A phenylalanine supplies the only aromatic ring on the helical part of this site on RelE, an addiction module toxin from Thermococcus. Aliphatic and polar side chains accompany it, and neighboring strand and loop residues complete the surface.

Target sequence: MSFRVIIGKNAEKGIRNLPPAHLNRFAELVEALKINPVPVESFDVKKMRGSDRAYRVRLGSYRVLYTVHWDEDTVVILKVEPRERAYR

Starting minibinder, 76 residues: SEIEEREAKLQEKLMKIGEKAGKKVEKVGELSREEAKEVLDALKPMLIQLLAIPNADPALAKFLISNIEKVSKALQ

The two are predicted to dock like this:
């Protein structure tokens, strides 16, 4: 079973702004999502509160937000953006 | 299916263009900053297109990323 990954326009903008070092890890994430939309063994995946379908993945100083549409075997990557830092 | 055929042709096109860009990147020290920037601006959209292809070859994605890294380092 495999999933189609759709990259939204807001996510495309964020991908273009990723440092090259993060691009390799992002590509690995996309390939993993095609097989398993919640790849907790290889990535730091969290389900977002208040949503049945939304997840986030931490990639260093960035995060990837995506939704899973199980009824259509589809993952939609919504955003790739810098993480906000916690203040000390 | 017709969609799968279009996706295979797109990947083949991206591979050929990526190989040409890769040859330029092998000589990145000979590129002007403007030429290097043009190569970088071409490679990122190609990577995004490739990643959206369901059965894309992971080796091609790694090749494109490697070239993006080399050009980006040269522009620093």
């Amino acid at each position: 079973m495999s999933f189609r990954v759709i990259i939204g326009k807001n996510a495309e903008k964020g991908i273009r702004n990723l440092p090259p070092a993060h691009l390799n890890r992002f590509a690995e994430l996309v390939e993993a999502l095609k097989i398993n939309p919640v790849p907790v063994e290889s990535f730091d995946v969290k389900k977002m509160r208040g949503s049945d379908r939304a997840y986030r993945v931490r990639l260093g100083s960035y995060r990837v937000l995506y939704t899973v549409h199980w009824d259509e075997d589809t993952v939609v990557i919504l955003k790739v953006e810098p993480r906000e830092r916690a203040y000390r | 299916s017709e969609i799968e055929e279009r996706e295979a042709k797109l990947q083949e096109k991206l591979m050929k263009i990526g190989e040409k860009a890769g040859k330029k990147v092998e000589k990145v020290g000979e590129l002007s900053r403007e030429e290097a920037k043009e190569v970088l601006d071409a490679l990122k959209p190609m990577l995004i297109q490739l990643l959206a292809i369901p059965n894309a070859d992971p080796a091609l994605a790694k090749f494109l990323i490697s070239n993006i890294e080399k050009v980006s380092k040269a522009l620093q």

All structures and binding effects described here were computed rather than measured.

Initially, the binder's second helix laid K44, L47, I48 and L51 against the target, with L51 meeting that phenylalanine, F26. The third helix covered target P20, L23 and N24. Each variant was made from the running best, at first this starting design.

## Variant 1: E69L

Binder E69, in the third helix, rested against target P20. With leucine there, predicted affinity fell. L69 still touched P20, so the swap probably gave up a well-solvated charge for little extra packing.

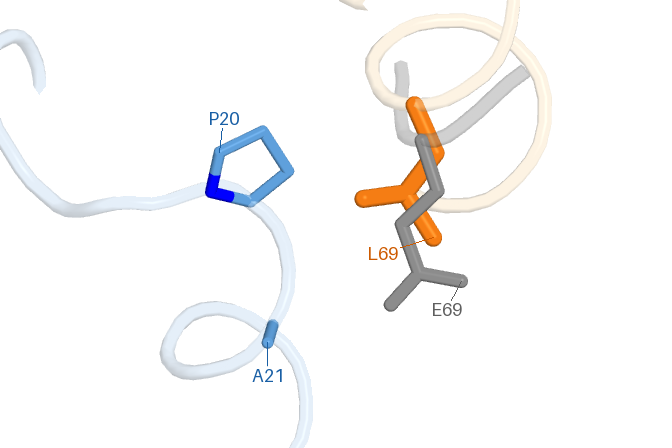
E69L beside target P20 and A21, with the old side chain gray, the new one orange and target residues blue. In every panel, a dashed line is a polar contact in that particular model; only those that persist from model to model count as bonds in the text.

## Variant 2: P54Q

Binder P54, in the loop after the second helix, only grazed target K34. The glutamine variant was a far better predicted binder and became the running best. Q54 hydrogen-bonded to the backbone of target F3, while its own backbone bonded to K34. Glutamine's long arm and amide tip, both absent in proline, likely anchored the loop.

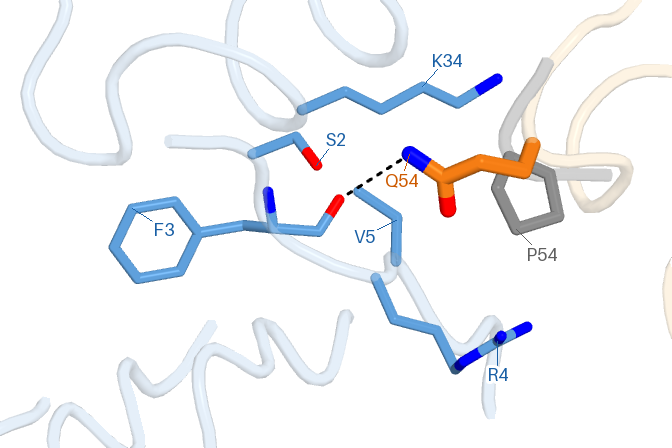
P54Q with target F3 and K34.

## Variant 3: Q54P and E69K

Proline replaced binder Q54, which bonded to target F3 and K34, and lysine replaced E69, which touched target P20. The modelled interface deteriorated. K69 kept its contact, but the hydrogen bonds at position 54 vanished, plausibly explaining the decline, although lysine's share was not isolated.

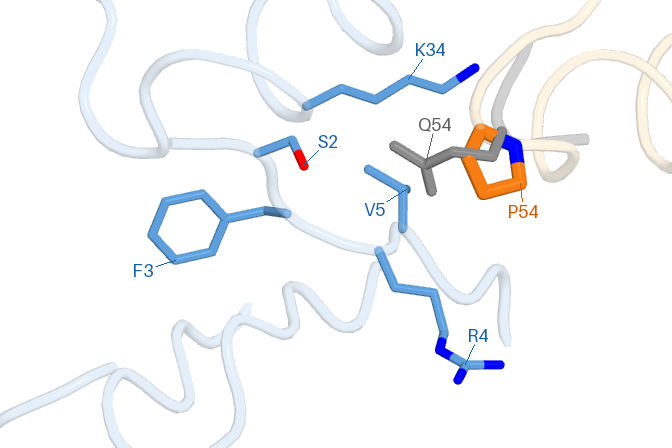
Q54P with target F3 and K34.

## Variant 4: I48V

Binder I48, in the second helix, lay against target E12 and I15. Shortening it to valine was computed to be unfavorable. V48 kept both neighbors and also touched target I7, so the contacts alone did not explain the result. Perhaps valine filled the space less snugly.

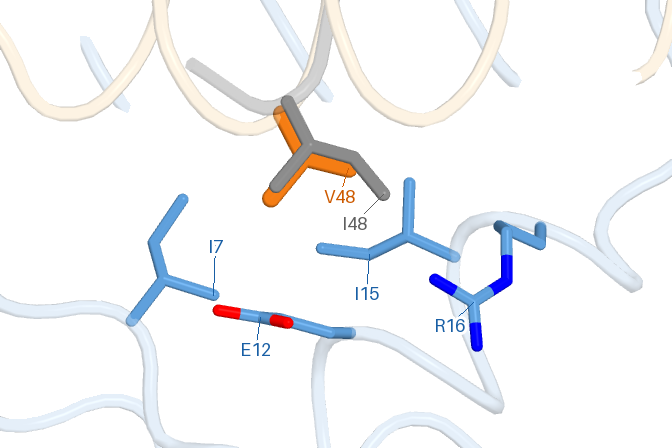
I48V among target I7, E12 and I15.

## Variant 5: I48Y

The same isoleucine, against target E12 and I15, became tyrosine. Predicted affinity fell sharply. Y48 retained those contacts and hydrogen-bonded to target R16, suggesting that a new bond could not compensate for an ill-fitting ring.

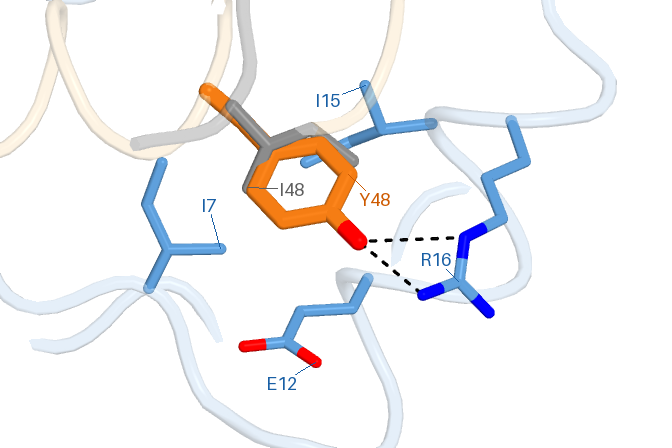
I48Y near target E12, I15 and R16.

## Variant 6: L51F and Q54Y

Aromatic residues replaced binder L51, which met target F26, A27 and K34, and Q54, which bonded to target F3 and K34. This variant was a much poorer predicted binder. It could not be placed reliably on the target. Crowding and loss of the loop anchor were both possible causes.

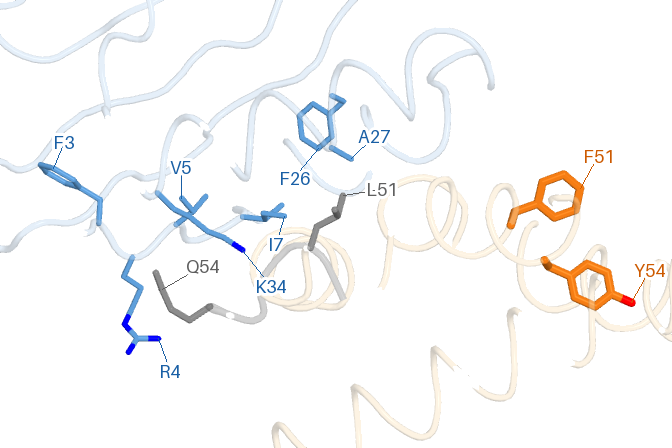
L51F and Q54Y laid onto the earlier design's pose, near target F3, F26, A27 and K34.

## Variant 7: L51W

Tryptophan alone replaced binder L51, whose side chain sat on target F26 and A27 and whose backbone bonded to K34. The swap was predicted to impair binding severely. Again no trustworthy binding arrangement emerged, perhaps because the indole was too large for the space.

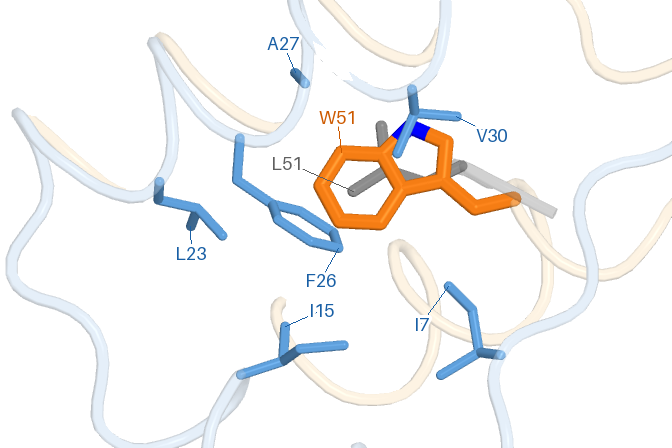
L51W with target F26, A27 and V30.

## Variant 8: Q54N

Binder Q54, bonded to target F3 and K34, was shortened to asparagine. Predicted affinity fell. N54 merely brushed both residues. Because asparagine carries the same amide on an arm one carbon shorter, reach appeared to matter.

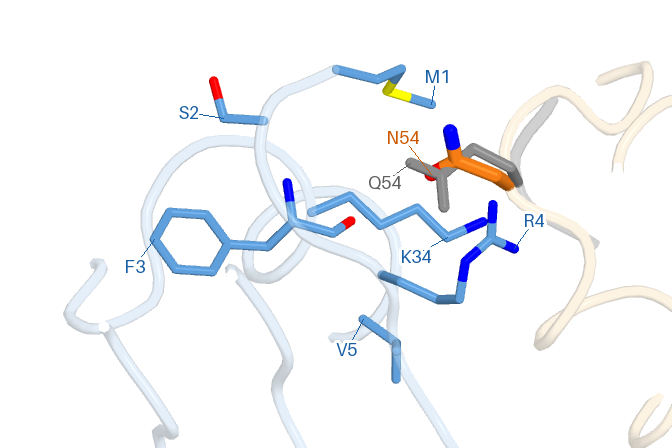
Q54N near target F3 and K34.

## Variant 9: R6E

Binder R6, in the first helix, had no lasting contact with the target. Reversing its charge with glutamate was computed to be unfavorable. E6 made no lasting contact either, leaving the outcome unexplained.

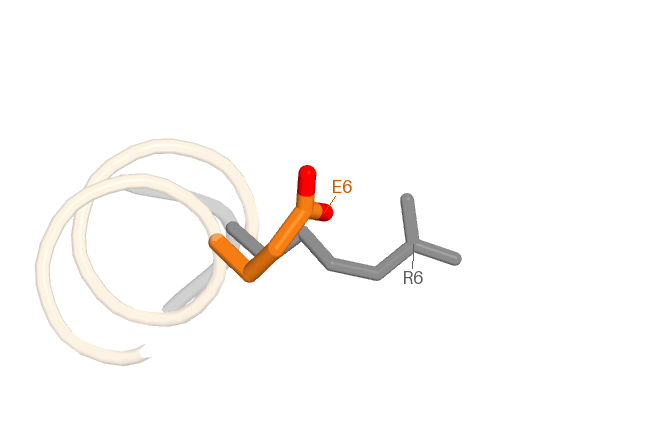
R6E, with no target residue close enough to draw.

## Variant 10: L51Y

Binder L51, on target F26 and A27 and bonded to K34, became tyrosine. The modelled interface deteriorated greatly. Y51 additionally reached target I7 and V30, and binder E69 bonded to target N24, but position 51 lost its backbone bond to K34. As with tryptophan, bulk may have kept the helix from seating well.

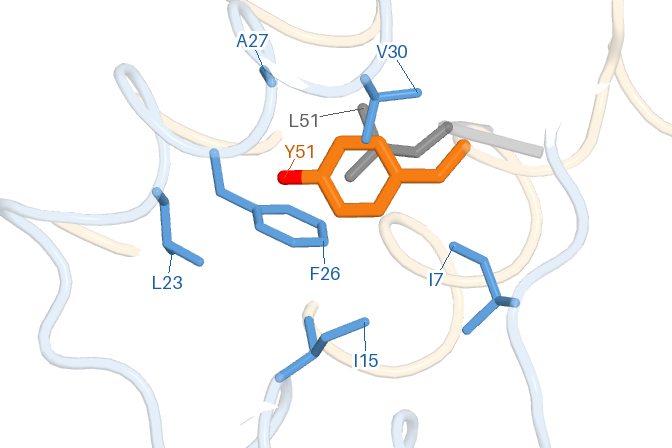
L51Y among target I7, F26, A27 and V30.

## Variant 11: A52G

Binder A52, which lightly touched target V5 and I7, became glycine. Predicted affinity was essentially unchanged, and the running best kept alanine. G52 skimmed target R4, V5 and I7. Binder L51 lost its bond to target K34, and binder I65 its contact with target L23, suggesting that neither interaction was indispensable.

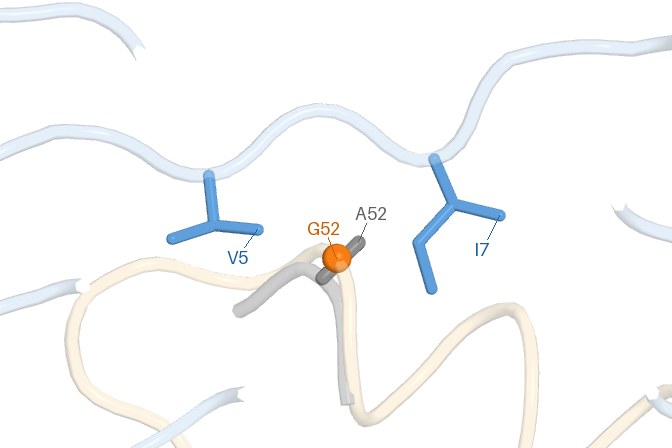
A52G beside target V5 and I7.

## Variant 12: I65T and S72A

In the binder's third helix, threonine replaced I65, which covered target L23 and N24, and alanine replaced S72, which grazed target P20. The pair was predicted to impair binding. T65 hydrogen-bonded to N24 but left L23, while A72 settled against P20 and binder L51 reached target V30. Lost hydrophobic cover may have outweighed these gains, though neither swap was tested alone.

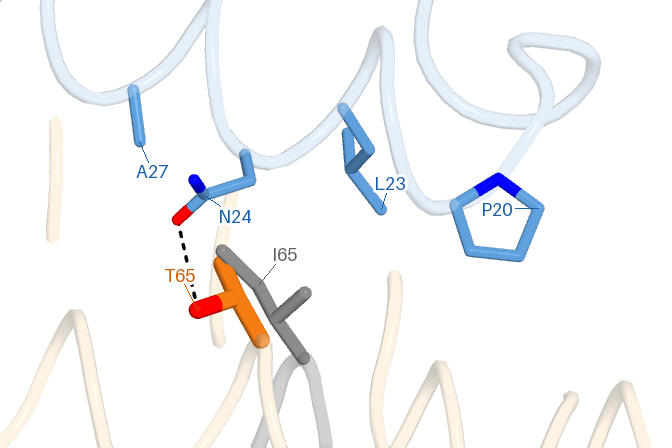
I65T near target L23 and N24.

## Variant 13: I3R and S72T

Arginine replaced binder I3, in the first helix, and threonine replaced S72. The old residues scarcely reached target R4 and P20, respectively. Predicted affinity rose, and both swaps entered the running best. Binder R3 lay against target R4 despite their like charges, and T72 against P20. Closer packing at either position could have been responsible.

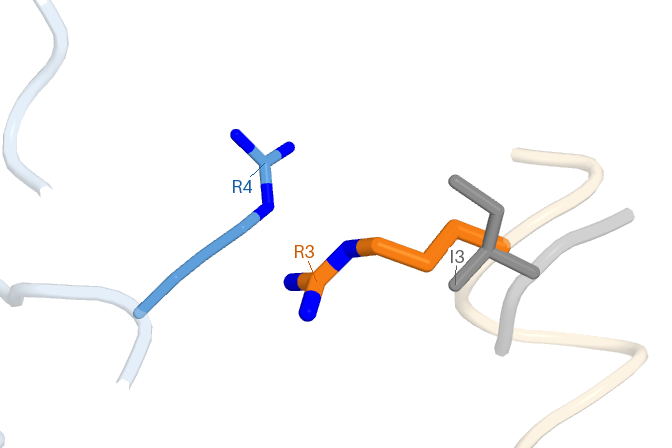
I3R beside target R4.

## Variant 14: K44Y

Binder K44, in the second helix, leaned on target R16 and hydrogen-bonded to its backbone. With tyrosine there, the modelled interface improved, and this variant became the running best. Y44 gave up the bond but covered target I15 as well as R16, and binder D41 gained a salt bridge to R16. The ring probably offered a broader surface to I15 and the arginine's aliphatic stem.

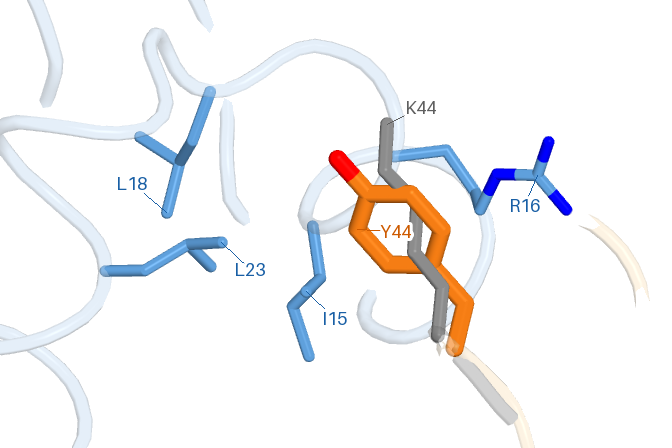
K44Y with target I15 and R16.

## Variant 15: Y44F and I48Q

Binder Y44, on target I15 and R16, became phenylalanine, while I48, by now touching target I7, E12 and I15, became glutamine. The combination was computed to be strongly unfavorable. F44 kept its partners, but Q48 lost I7, and binder T72 left target P20. A polar amide in a largely hydrophobic patch was a likely cause, although the missing hydroxyl could also have mattered.

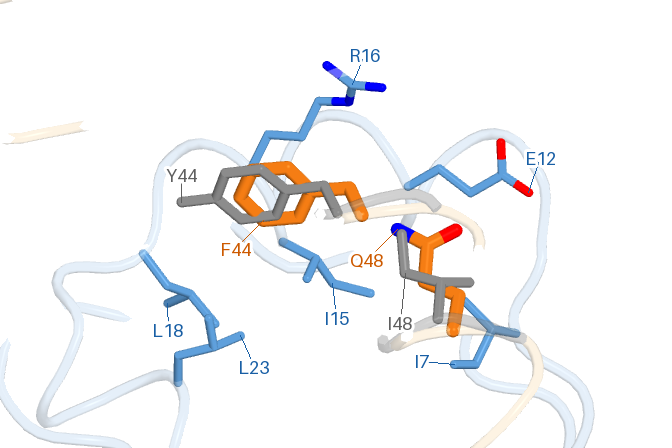
Y44F and I48Q near target I7, E12, I15 and R16.

## Variant 16: L51D and T72L

Aspartate replaced binder L51, which met target F26, A27 and K34, and leucine replaced T72, on target P20. Predicted affinity fell steeply. The binder adopted a different pose, with D51 touching target I6 and forming a salt bridge to R4, and L72 meeting target M48, L65 and K79. The cost of burying a charge against F26 may have driven the move, but the swaps were not separated.

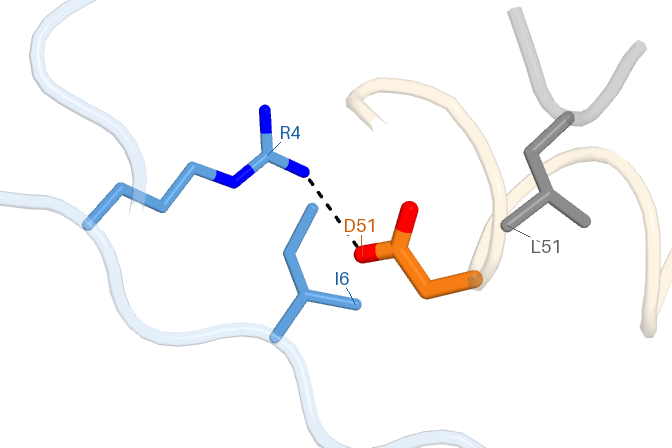
L51D near target R4 and I6, with the old binder laid onto the new pose.

## Variant 17: I48K and L51M

Binder I48, on target I7, E12 and I15, became lysine, and L51, on target F26 and A27, became methionine. The result was a far poorer predicted binder. In a shifted pose, K48 formed a salt bridge with E12 but lost I15, M51 added target I7 and V30, and binder T72 left target P20. Charge pairing apparently could not replace the original hydrophobic fit, though either swap might have disturbed it.

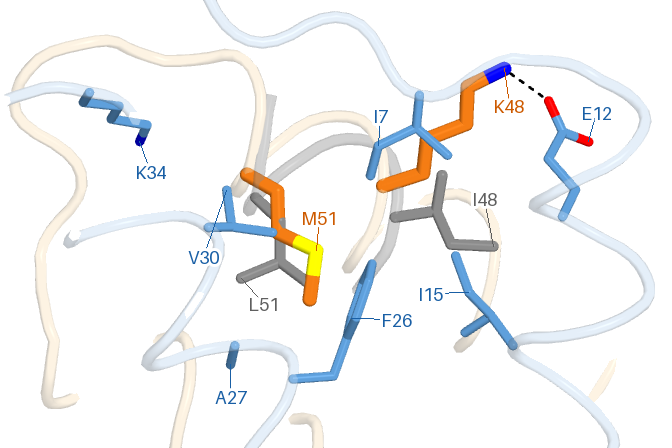
I48K and L51M among target I7, E12, I15, F26 and V30.

## The overall best

Variant 14 was the overall best, carrying I3R, K44Y, P54Q and S72T. It was a far better predicted binder than the start, with a confidently modelled interface.

Final sequence: SEREEREAKLQEKLMKIGEKAGKKVEKVGELSREEAKEVLDALYPMLIQLLAIQNADPALAKFLISNIEKVTKALQ

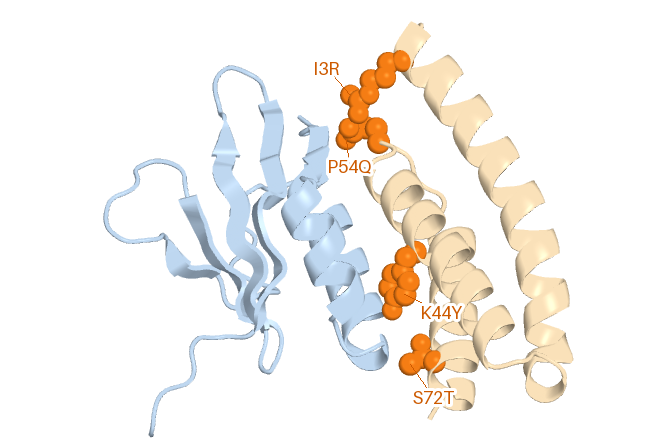
The whole final complex, with the target pale blue, the binder pale orange and side chains that differ from the start as orange spheres.

The predictions favored a center of medium-sized, branched hydrophobic side chains: binder I48 against target I7, E12 and I15, and binder L51 against target F26 and A27. On one side they favored tyrosine at binder position 44, over target I15 and R16, with binder D41 pairing with that arginine. On the other they favored glutamine at position 54, long enough to reach the target F3 backbone, while the backbone of binder I53 bonded to target K34.

In the third helix, the preferred design kept hydrophobic I65 and I68 over target L23, and E69 by target P20. Binder R3 and T72 were supported only as a pair.

The predictions argued against rings at binder positions 48 and 51, valine at 48, proline or asparagine at 54, leucine at 69 and glutamate at 6. Polar or charged replacements at 48 and 51 also fared badly in paired swaps, even when they formed salt bridges.